# Mutating a nanobody against a YacP-like NYN domain protein

The target is a bacterial YacP-like NYN domain protein. Its site is largely helical, with many charged side chains and an adjoining loop. The binder is a 124-residue nanobody.

Target sequence: MVKYIVDGHNTINSIPDYIYILEKNYPNCLERIIDDCENYSLKKKIKIHLIFDGNQPFQIPQTNKDLNIFFSGNQKDADTIIIEKAKSMKNAIIITNDKDLRRQIVSFGCKYLSPDEFYDLIISKNKKTSKSNELNAKKTGLSIQEAHWWKKEMLKEINKKEKK

Starting nanobody: QVQLVESVGGLVQPGDSLRLSCAASGPTPRPYTMAWFRQVPGKEREFVSHISSAGFTRYADSVEGRFTISRDSAKRTVYLQMNTLAPEDTAAYYCAASDRFVEEPSSLGNWDSWGQGTLVTVSS

The two are predicted to dock like this:
Amino acid sequence: MVKYIVDGHNTINSIPDYIYILEKNYPNCLERIIDDCENYSLKKKIKIHLIFDGNQPFQIPQTNKDLNIFFSGNQKDADTIIIEKAKSMKNAIIITNDKDLRRQIVSFGCKYLSPDEFYDLIISKNKKTSKSNELNAKKTGLSIQEAHWWKKEMLKEINKKEKK
Amino acid sequence: QVQLVESVGGLVQPGDSLRLSCAASGPTPRPYTMAWFRQVPGKEREFVSHISSAGFTRYADSVEGRFTISRDSAKRTVYLQMNTLAPEDTAAYYCAASDRFVEEPSSLGNWDSWGQGTLVTVSS
């Protein structure tokens, strides 16, 4: 049973974290929201339909069966797809800030949440800082002793080959 | 909290192929965002490839077309298939993991956990 039907572009354009990525790289933004929805679907064991306007801009890897991604193409818009799904999936919650869409789906008996409310549900609050992670990464690099050992082992392997 | 264990590397000839694996063990059932980095002595770790939780991949320019990152069907092990190896690919290879999407995979600070590294030597 589908739990959420997500108005994809409306959600992207409503969330500062997504807008920041969108302004730099549209494909990267699509990858991010798809990843977020995939992780949440797996974590909560729920079905999500993620709906975008327009044509699919690049190849999307096969996700788990509980996340379905739809592109409306040239002949429909995302609102049309969302409305059709809302009529058949009355227990689903529609994610959008679009007031006209909200009015229509409420007339079918459906509920909605804002993109902000949905984003709060799907995003982990326990983030490590980039500075802390960078320091940890540098600590796990080769020490001077390890670098000398590695160099020595590599030279041994080269010398073995030449001896043949 | 994620433990990462890389496979044994190897010594190969130029033009050969080698496949590395990295097994992730941890409390979560979801796939991690995983990456491969490499390092030669005296230089910083450099990005090789990553695969996001949903399966999106990226490659450094120097390896694109030759290396392929993939994940097993259980999504616990990540592979790096290295084809057409050259002496400049000689390095210690490290896997890395993050529990979230990584927008800048080449940035070392975005990765939460690291493997111990494995040596790959391509003879000259």
């Amino acid at each position: 049973m589908v739990k959420y039907i997500v108005d994809g572009h409306n959600t992207i354009n409503s969330i500062p974290d997504y807008i920041y990525i969108l302004e730099k790289n549209y494909p990267n933004c699509l990858e991010r929201i798809i990843d977020d929805c995939e992780n949440y679907s797996l974590k909560k064991k729920i079905k999500i339909h993620l709906i975008f306007d327009g044509n699919q801009p690049f190849q999307i890897p096969q996700t788990n069966k509980d996340l379905n991604i739809f592109f409306s193409g040239n002949q429909k818009d995302a609102d049309t797809i969302i409305i059709e799904k809302a009529k058949s999936m009355k227990n689903a919650i529609i994610i959008t800030n679009d007031k006209d869409l909200r009015r229509q789906i409420v007339s079918f008996g459906c509920k909605y949440l804002s993109p902000d409310e949905f984003y709060d549900l799907i995003i982990s609050k326990n983030k490590k800082t980039s500075k802390s992670n960078e320091l940890n990464a540098k600590k796990t690099g080769l020490s001077i002793q390890e670098a000398h050992w590695w160099k020595k082992e590599m030279l041994k392997e080269i010398n073995k080959k030449e001896k043949k | 909290q994620v433990q990462l264990v890389e496979s044994v590397g190897g010594l190969v000839q130029p033009g050969d192929s080698l496949r590395l694996s990295c097994a992730a063990s941890g409390p979560t059932p979801r796939p991690y965002t995983m990456a491969w980095f490499r390092q030669v002595p005296g230089k910083e770790r450099e990005f090789v490839s990553h695969i996001s939780s949903a399966g999106f991949t990226r490659y450094a320019d120097s390896v694109e077309g030759r290396f392929t990152i993939s994940r097993d069907s259980a999504k616990r092990t990540v592979y790096l298939q290295m084809n057409t190896l050259a002496p400049e690919d000689t390095a210690a290879y490290y896997c890395a993991a993050s529990d979230r999407f990584v927008e800048e995979p080449s940035s070392l600070g975005n990765w939460d956990s690291w493997g111990q590294g494995t040596l790959v030597t391509v003879s000259s």

Residues are numbered sequentially along each chain, without antibody conventions. All structures and binding outcomes here were computed, and none was checked by experiment. Every mutation was made in the binder, and each variant was compared with the working design, the best one so far.

## S52->I + E103->Q

With S52->I + E103->Q, the nanobody was predicted to bind far worse, and no reliable pose emerged. In CDR2, S52 had hydrogen-bonded to target D35; in CDR3, E103 had packed against target I21 and formed a salt bridge with R32. Isoleucine lacks the hydroxyl and glutamine the charge, so either loss could have mattered.

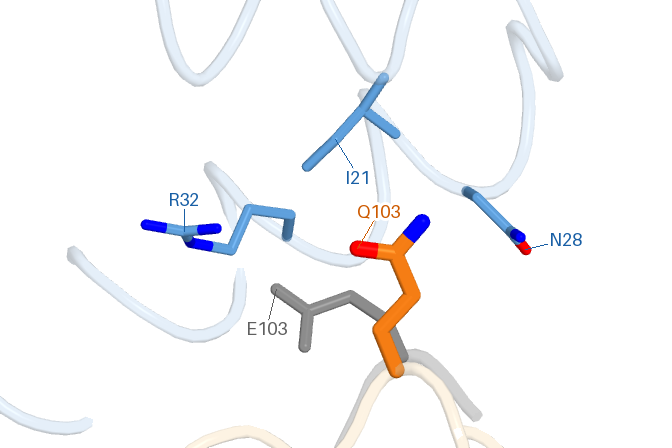
E103->Q near target I21, N28 and R32, with the old side chain gray, the new one orange and target residues blue. Only one of the repeated predictions is pictured each time, with dashes for its possible hydrogen bonds; the discussion ignores those that don't recur across predictions.

## T28->S + F101->W

T28->S + F101->W was predicted to bind better and became the working design. CDR1 position 28 made no lasting contact either way. In CDR3, tryptophan kept phenylalanine's contacts with target E31, R32 and D35 and also reached I21 and N28, while binder E103 switched its salt bridge to target K24. The broader ring plausibly helped, although it was not tested alone.

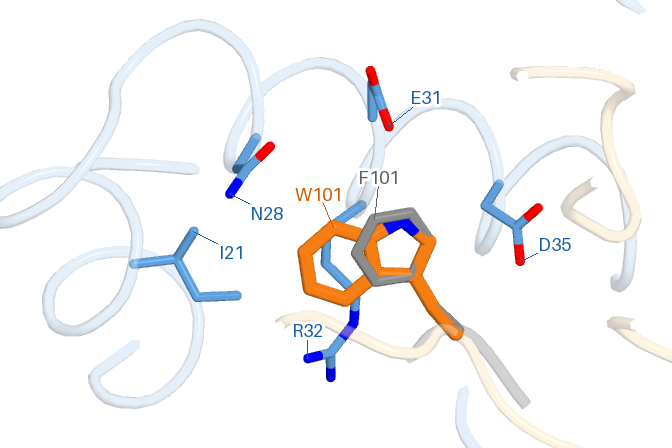
F101->W with target I21, N28, E31, R32 and D35.

## E103->R

E103->R was expected to be a far weaker binder, with no dependable pose. Glutamate had paired with target K24, so the charge reversal probably replaced attraction with repulsion.

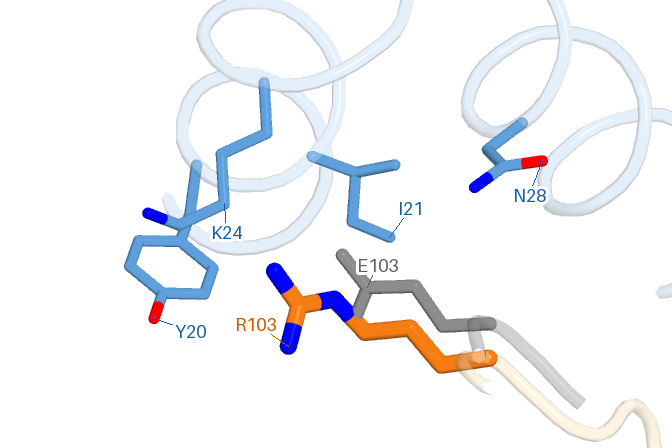
E103->R near target Y20, I21, K24 and N28.

## F56->D + R100->K

Combining F56->D + R100->K made predicted binding far worse and left the pose uncertain. CDR3's R100 had no stable partner, whereas CDR2's F56 had lain against target E31, I34, F58, I60 and P61. A carboxylate suits this mostly nonpolar patch poorly, making aspartate the likelier cause.

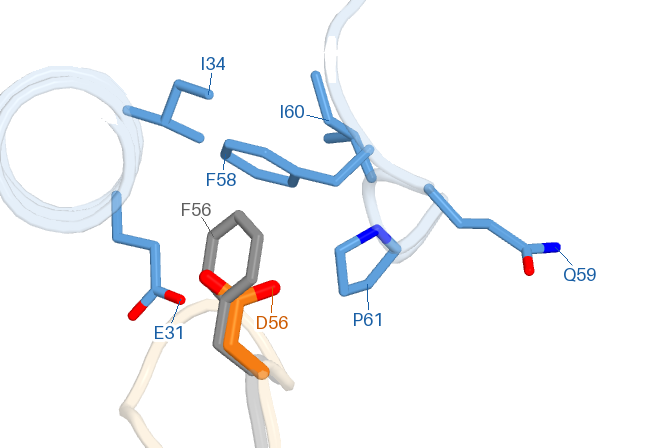
F56->D laid onto the earlier pose, near target E31, I34, F58, I60 and P61.

## F56->I

F56->I alone was predicted to bind worse. The pose shifted, and isoleucine met target P27 instead of the patch that phenylalanine had covered. Hydrophobicity was apparently insufficient without the ring's size and shape.

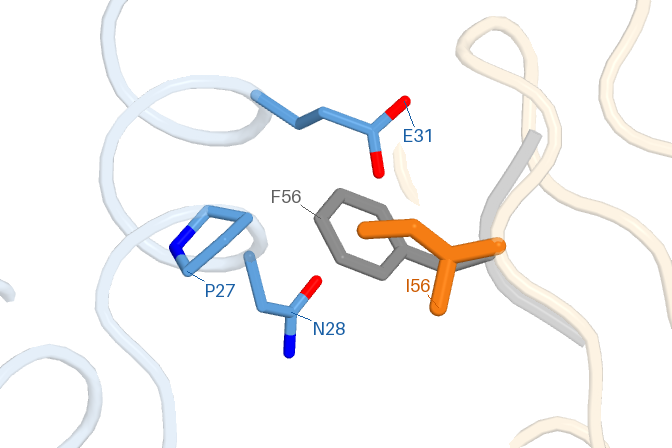
F56->I near target P27, N28 and E31, with the old binder laid onto the new pose.

## P29->S + N110->V

P29->S + N110->V was expected to be a stronger binder and was carried forward. Neither position, in CDR1 and CDR3 respectively, held a steady target contact before or after. However, binder Y32 gained packing against target D35 and hydrogen bonds to D36, while some contacts with target N39 disappeared. An indirect adjustment of the loops may explain the gain.

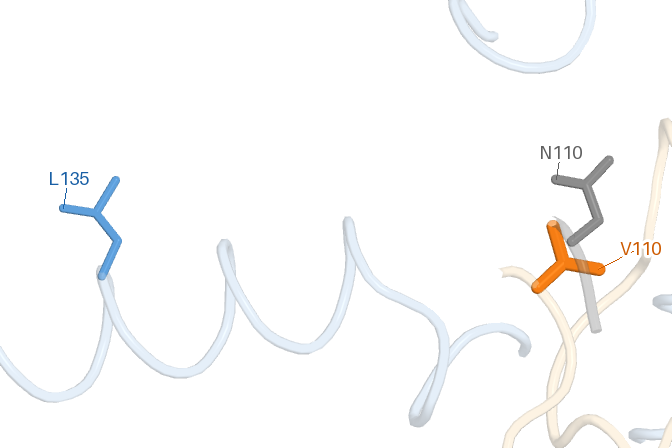
N110->V near target L135.

## T33->A

The CDR1 mutation T33->A was predicted to bind better and joined the working design. Neither side chain engaged the target consistently. Framework L119 gained contact with target W149, and binder W101 lost contact with target N28, but these changes did not clearly explain the improvement.

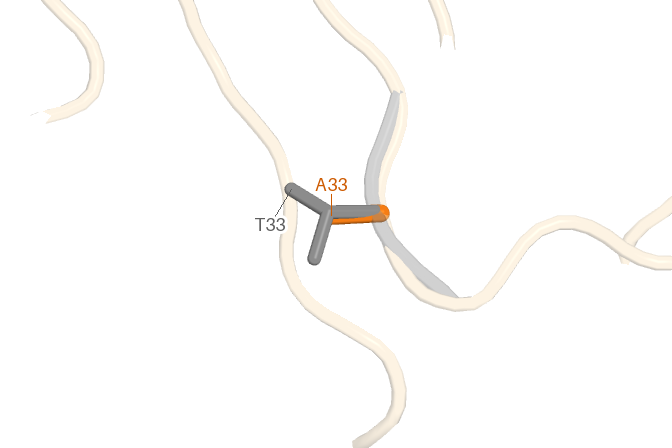
T33->A, with the old binder laid onto the new pose and no target residue close enough to draw.

## L108->A

L108->A left predicted binding about the same and was not kept. This CDR3 position lost its contact with target A137, and in a shifted pose the framework lost packing against target L142 and W150. The leucine therefore seemed dispensable.

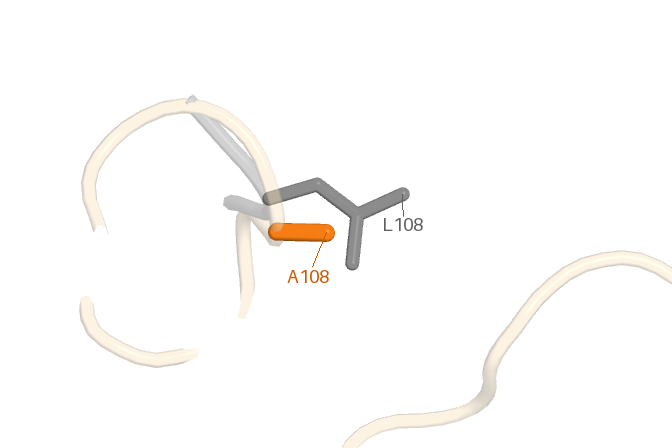
L108->A, with the old binder laid onto the new pose and no target residue within drawing range.

## S52->H + W101->E

S52->H + W101->E was predicted to bind far worse, with no trustworthy placement. Both original residues had hydrogen-bonded to target D35, and W101 had also covered target I21 and R32. Histidine may have crowded the contact, while glutamate would bring negative charge toward D35.

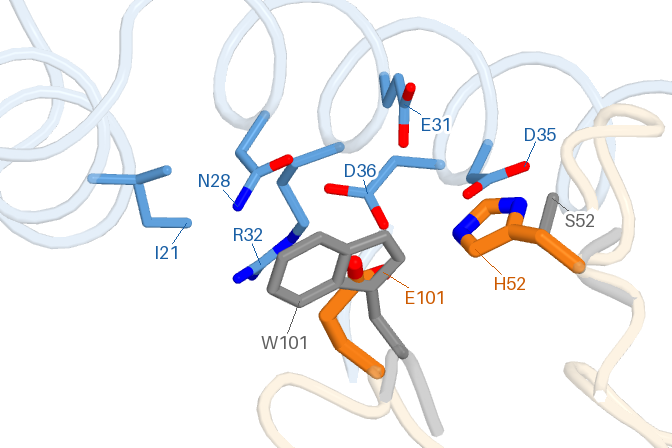
S52->H + W101->E laid onto the earlier pose, near target I21, R32, D35 and D36.

## S53->D + D112->L

A far weaker binder was expected from S53->D + D112->L. CDR2's S53 had hydrogen-bonded with target D35 and N39; aspartate still reached N39 but sat near the like charge of target E38. In CDR3, leucine lost D112's hydrogen bond to target N133. Both changes could have contributed.

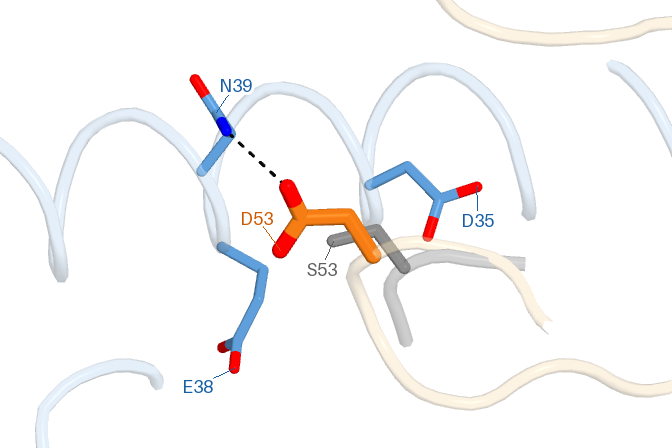
S53->D beside target D35, E38 and N39.

## Y32->F

Y32->F, in CDR1, was predicted to bind worse. The ring still rested against target D35 and N39, but the hydrogen bonds to D36's side chain and backbone vanished. Since only a hydroxyl was removed, that group appeared to be a useful anchor.

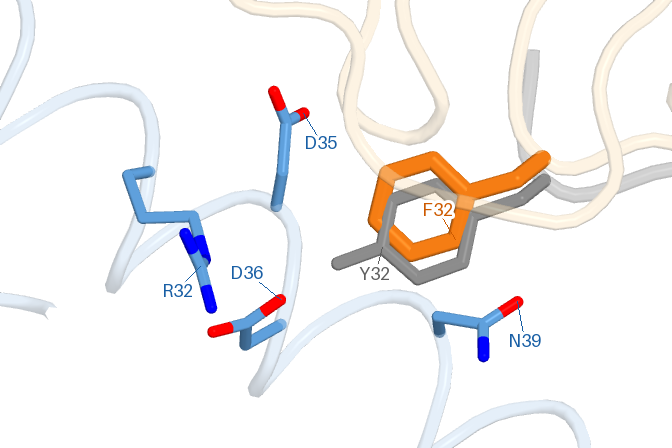
Y32->F with target R32, D35, D36 and N39.

## S53->A + F56->G

S53->A + F56->G gave far worse predicted binding and no credible pose. S53 had contacted target D35 and N39, and F56 the patch around target I34. Glycine offers no side chain to cover that patch, although losing the serine hydroxyl may also have hurt.

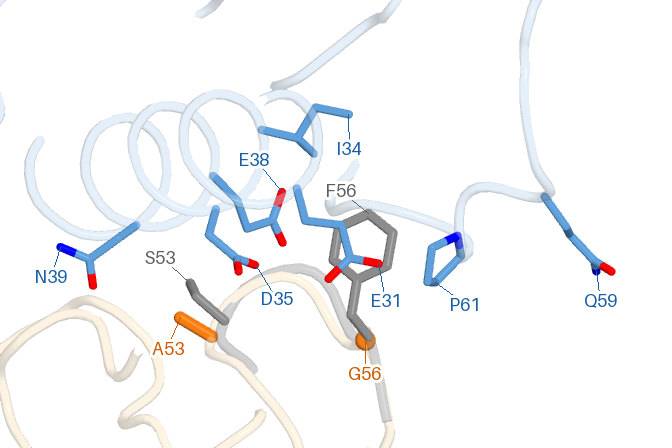
S53->A + F56->G laid onto the earlier pose, near target I34, D35, N39 and P61.

## R30->S + R100->N

R30->S + R100->N was expected to bind about as well as the working design, which stayed unchanged. In CDR1, serine only grazed target L42, where arginine had packed. At position 100, faint contacts with target K128 and N133 gave way to packing against N126. Neither arginine appeared essential.

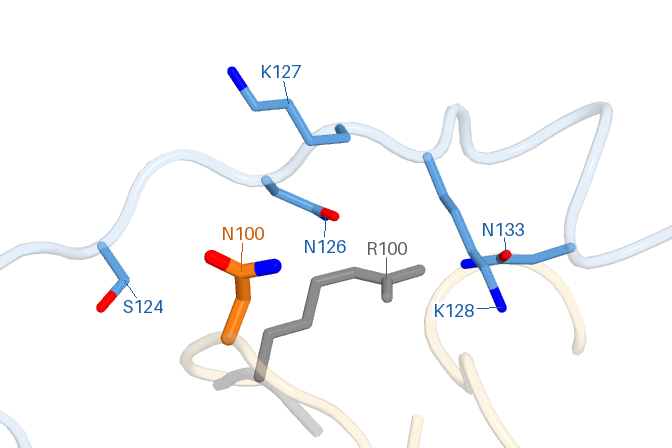
R100->N near target N126, K128 and N133.

## G55->S + E103->V

G55->S + E103->V was predicted to bind far worse. In CDR2, serine packed against target P61, which glycine had only brushed, but valine could not keep the salt bridge to target K24. The pose shifted, losing framework contacts with target L142 and W150. The missing charge was a plausible cause, though serine could also have strained its loop.

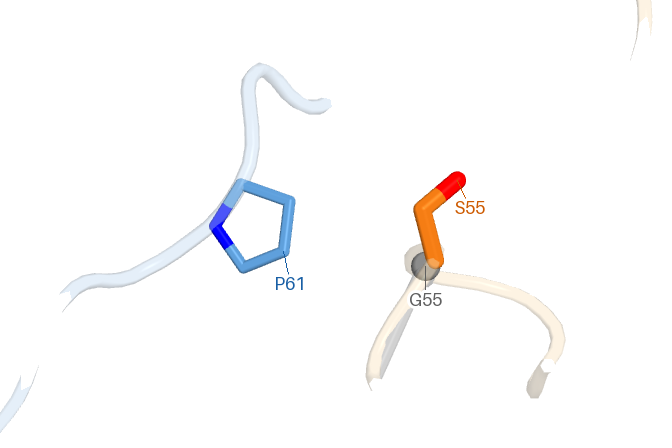
G55->S beside target P61, with the old binder laid onto the new pose.

## E103->Q + G109->Y

E103->Q + G109->Y was expected to be a weaker binder. Glutamine lost the salt bridge to target K24. In CDR3, tyrosine gave up glycine's backbone hydrogen bond to target N133 and merely skimmed L135 and K139. The pose moved, and the two effects could not be separated.

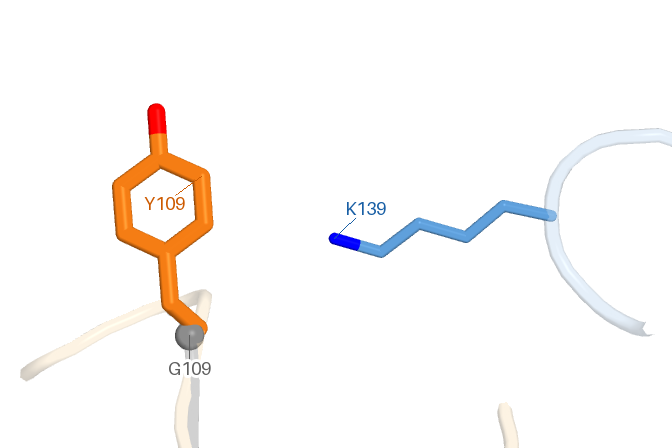
G109->Y near target K139, with the old binder laid onto the new pose.

## S52->N + L108->F

For S52->N + L108->F, predicted binding was far worse. Asparagine touched target D35 without serine's hydrogen bond, and phenylalanine lost leucine's contact with target A137 as the pose shifted. Alanine's earlier tolerance at 108 pointed toward position 52, but a bulky ring might have caused its own problems.

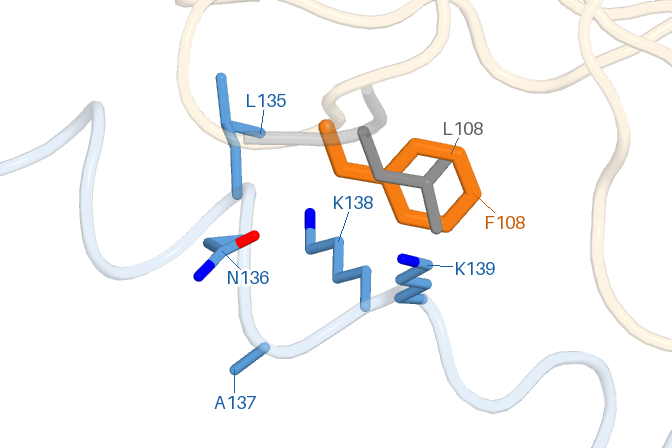
L108->F near target L135, A137 and K139.

## A54->F + R58->Y

The CDR2 pair A54->F + R58->Y was predicted to bind far worse. Alanine had fitted against target I34, D35 and E38; in a shifted pose, phenylalanine occupied the patch previously covered by binder F56. Tyrosine lost arginine's hydrogen bond to target N28 and salt bridge with E31. Added bulk and lost charge may both have displaced the loop.

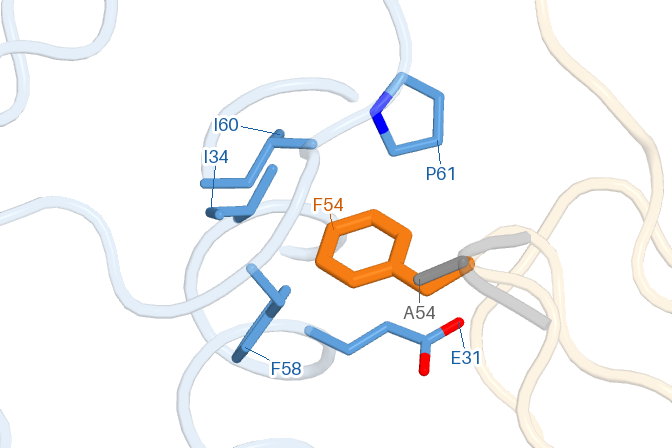
A54->F against target E31, I34, F58, I60 and P61, with the old binder laid onto the new pose.

## What this target wants from a binder

The best design carried T28->S + P29->S + T33->A + F101->W + N110->V. It had a confidently modelled interface and was predicted to bind far better than the starting nanobody.

Final sequence: QVQLVESVGGLVQPGDSLRLSCAASGPSSRPYAMAWFRQVPGKEREFVSHISSAGFTRYADSVEGRFTISRDSAKRTVYLQMNTLAPEDTAAYYCAASDRWVEEPSSLGVWDSWGQGTLVTVSS

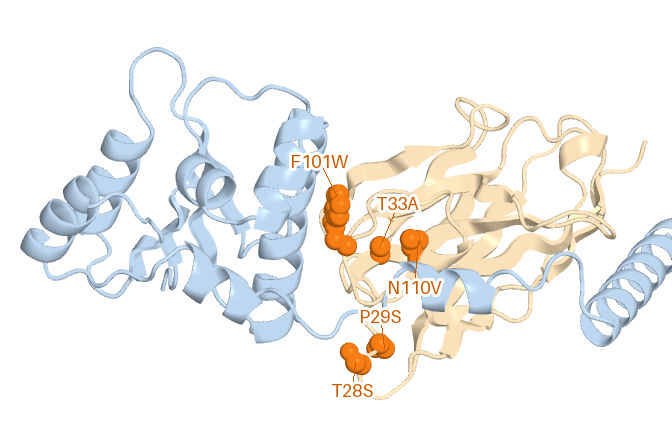
The final complex, with the target pale blue, the binder pale orange and side chains that differ from the start as orange spheres.

The predictions favor an interface centered on target D35, surrounded by small binder residues S52, S53 and A54 and the broad ring of W101. Single mutations give the clearest support to three binder features: an aromatic ring at 56 for the patch around target I34, a tyrosine hydroxyl at 32 for target D36, and an acidic rather than basic residue at 103 for target K24. Alanine is also favored over threonine at binder position 33.

Paired mutations suggest keeping binder R58 opposite target E31, and binder G109 and D112 beside target N133. The framework adds packing against target L142, W149 and W150, while binder positions 30, 100 and 108 tolerate smaller side chains. The changes to avoid, according to these predictions, are added bulk at binder positions 52 and 54, negative charge near target D35 and E38, and positive charge facing target K24.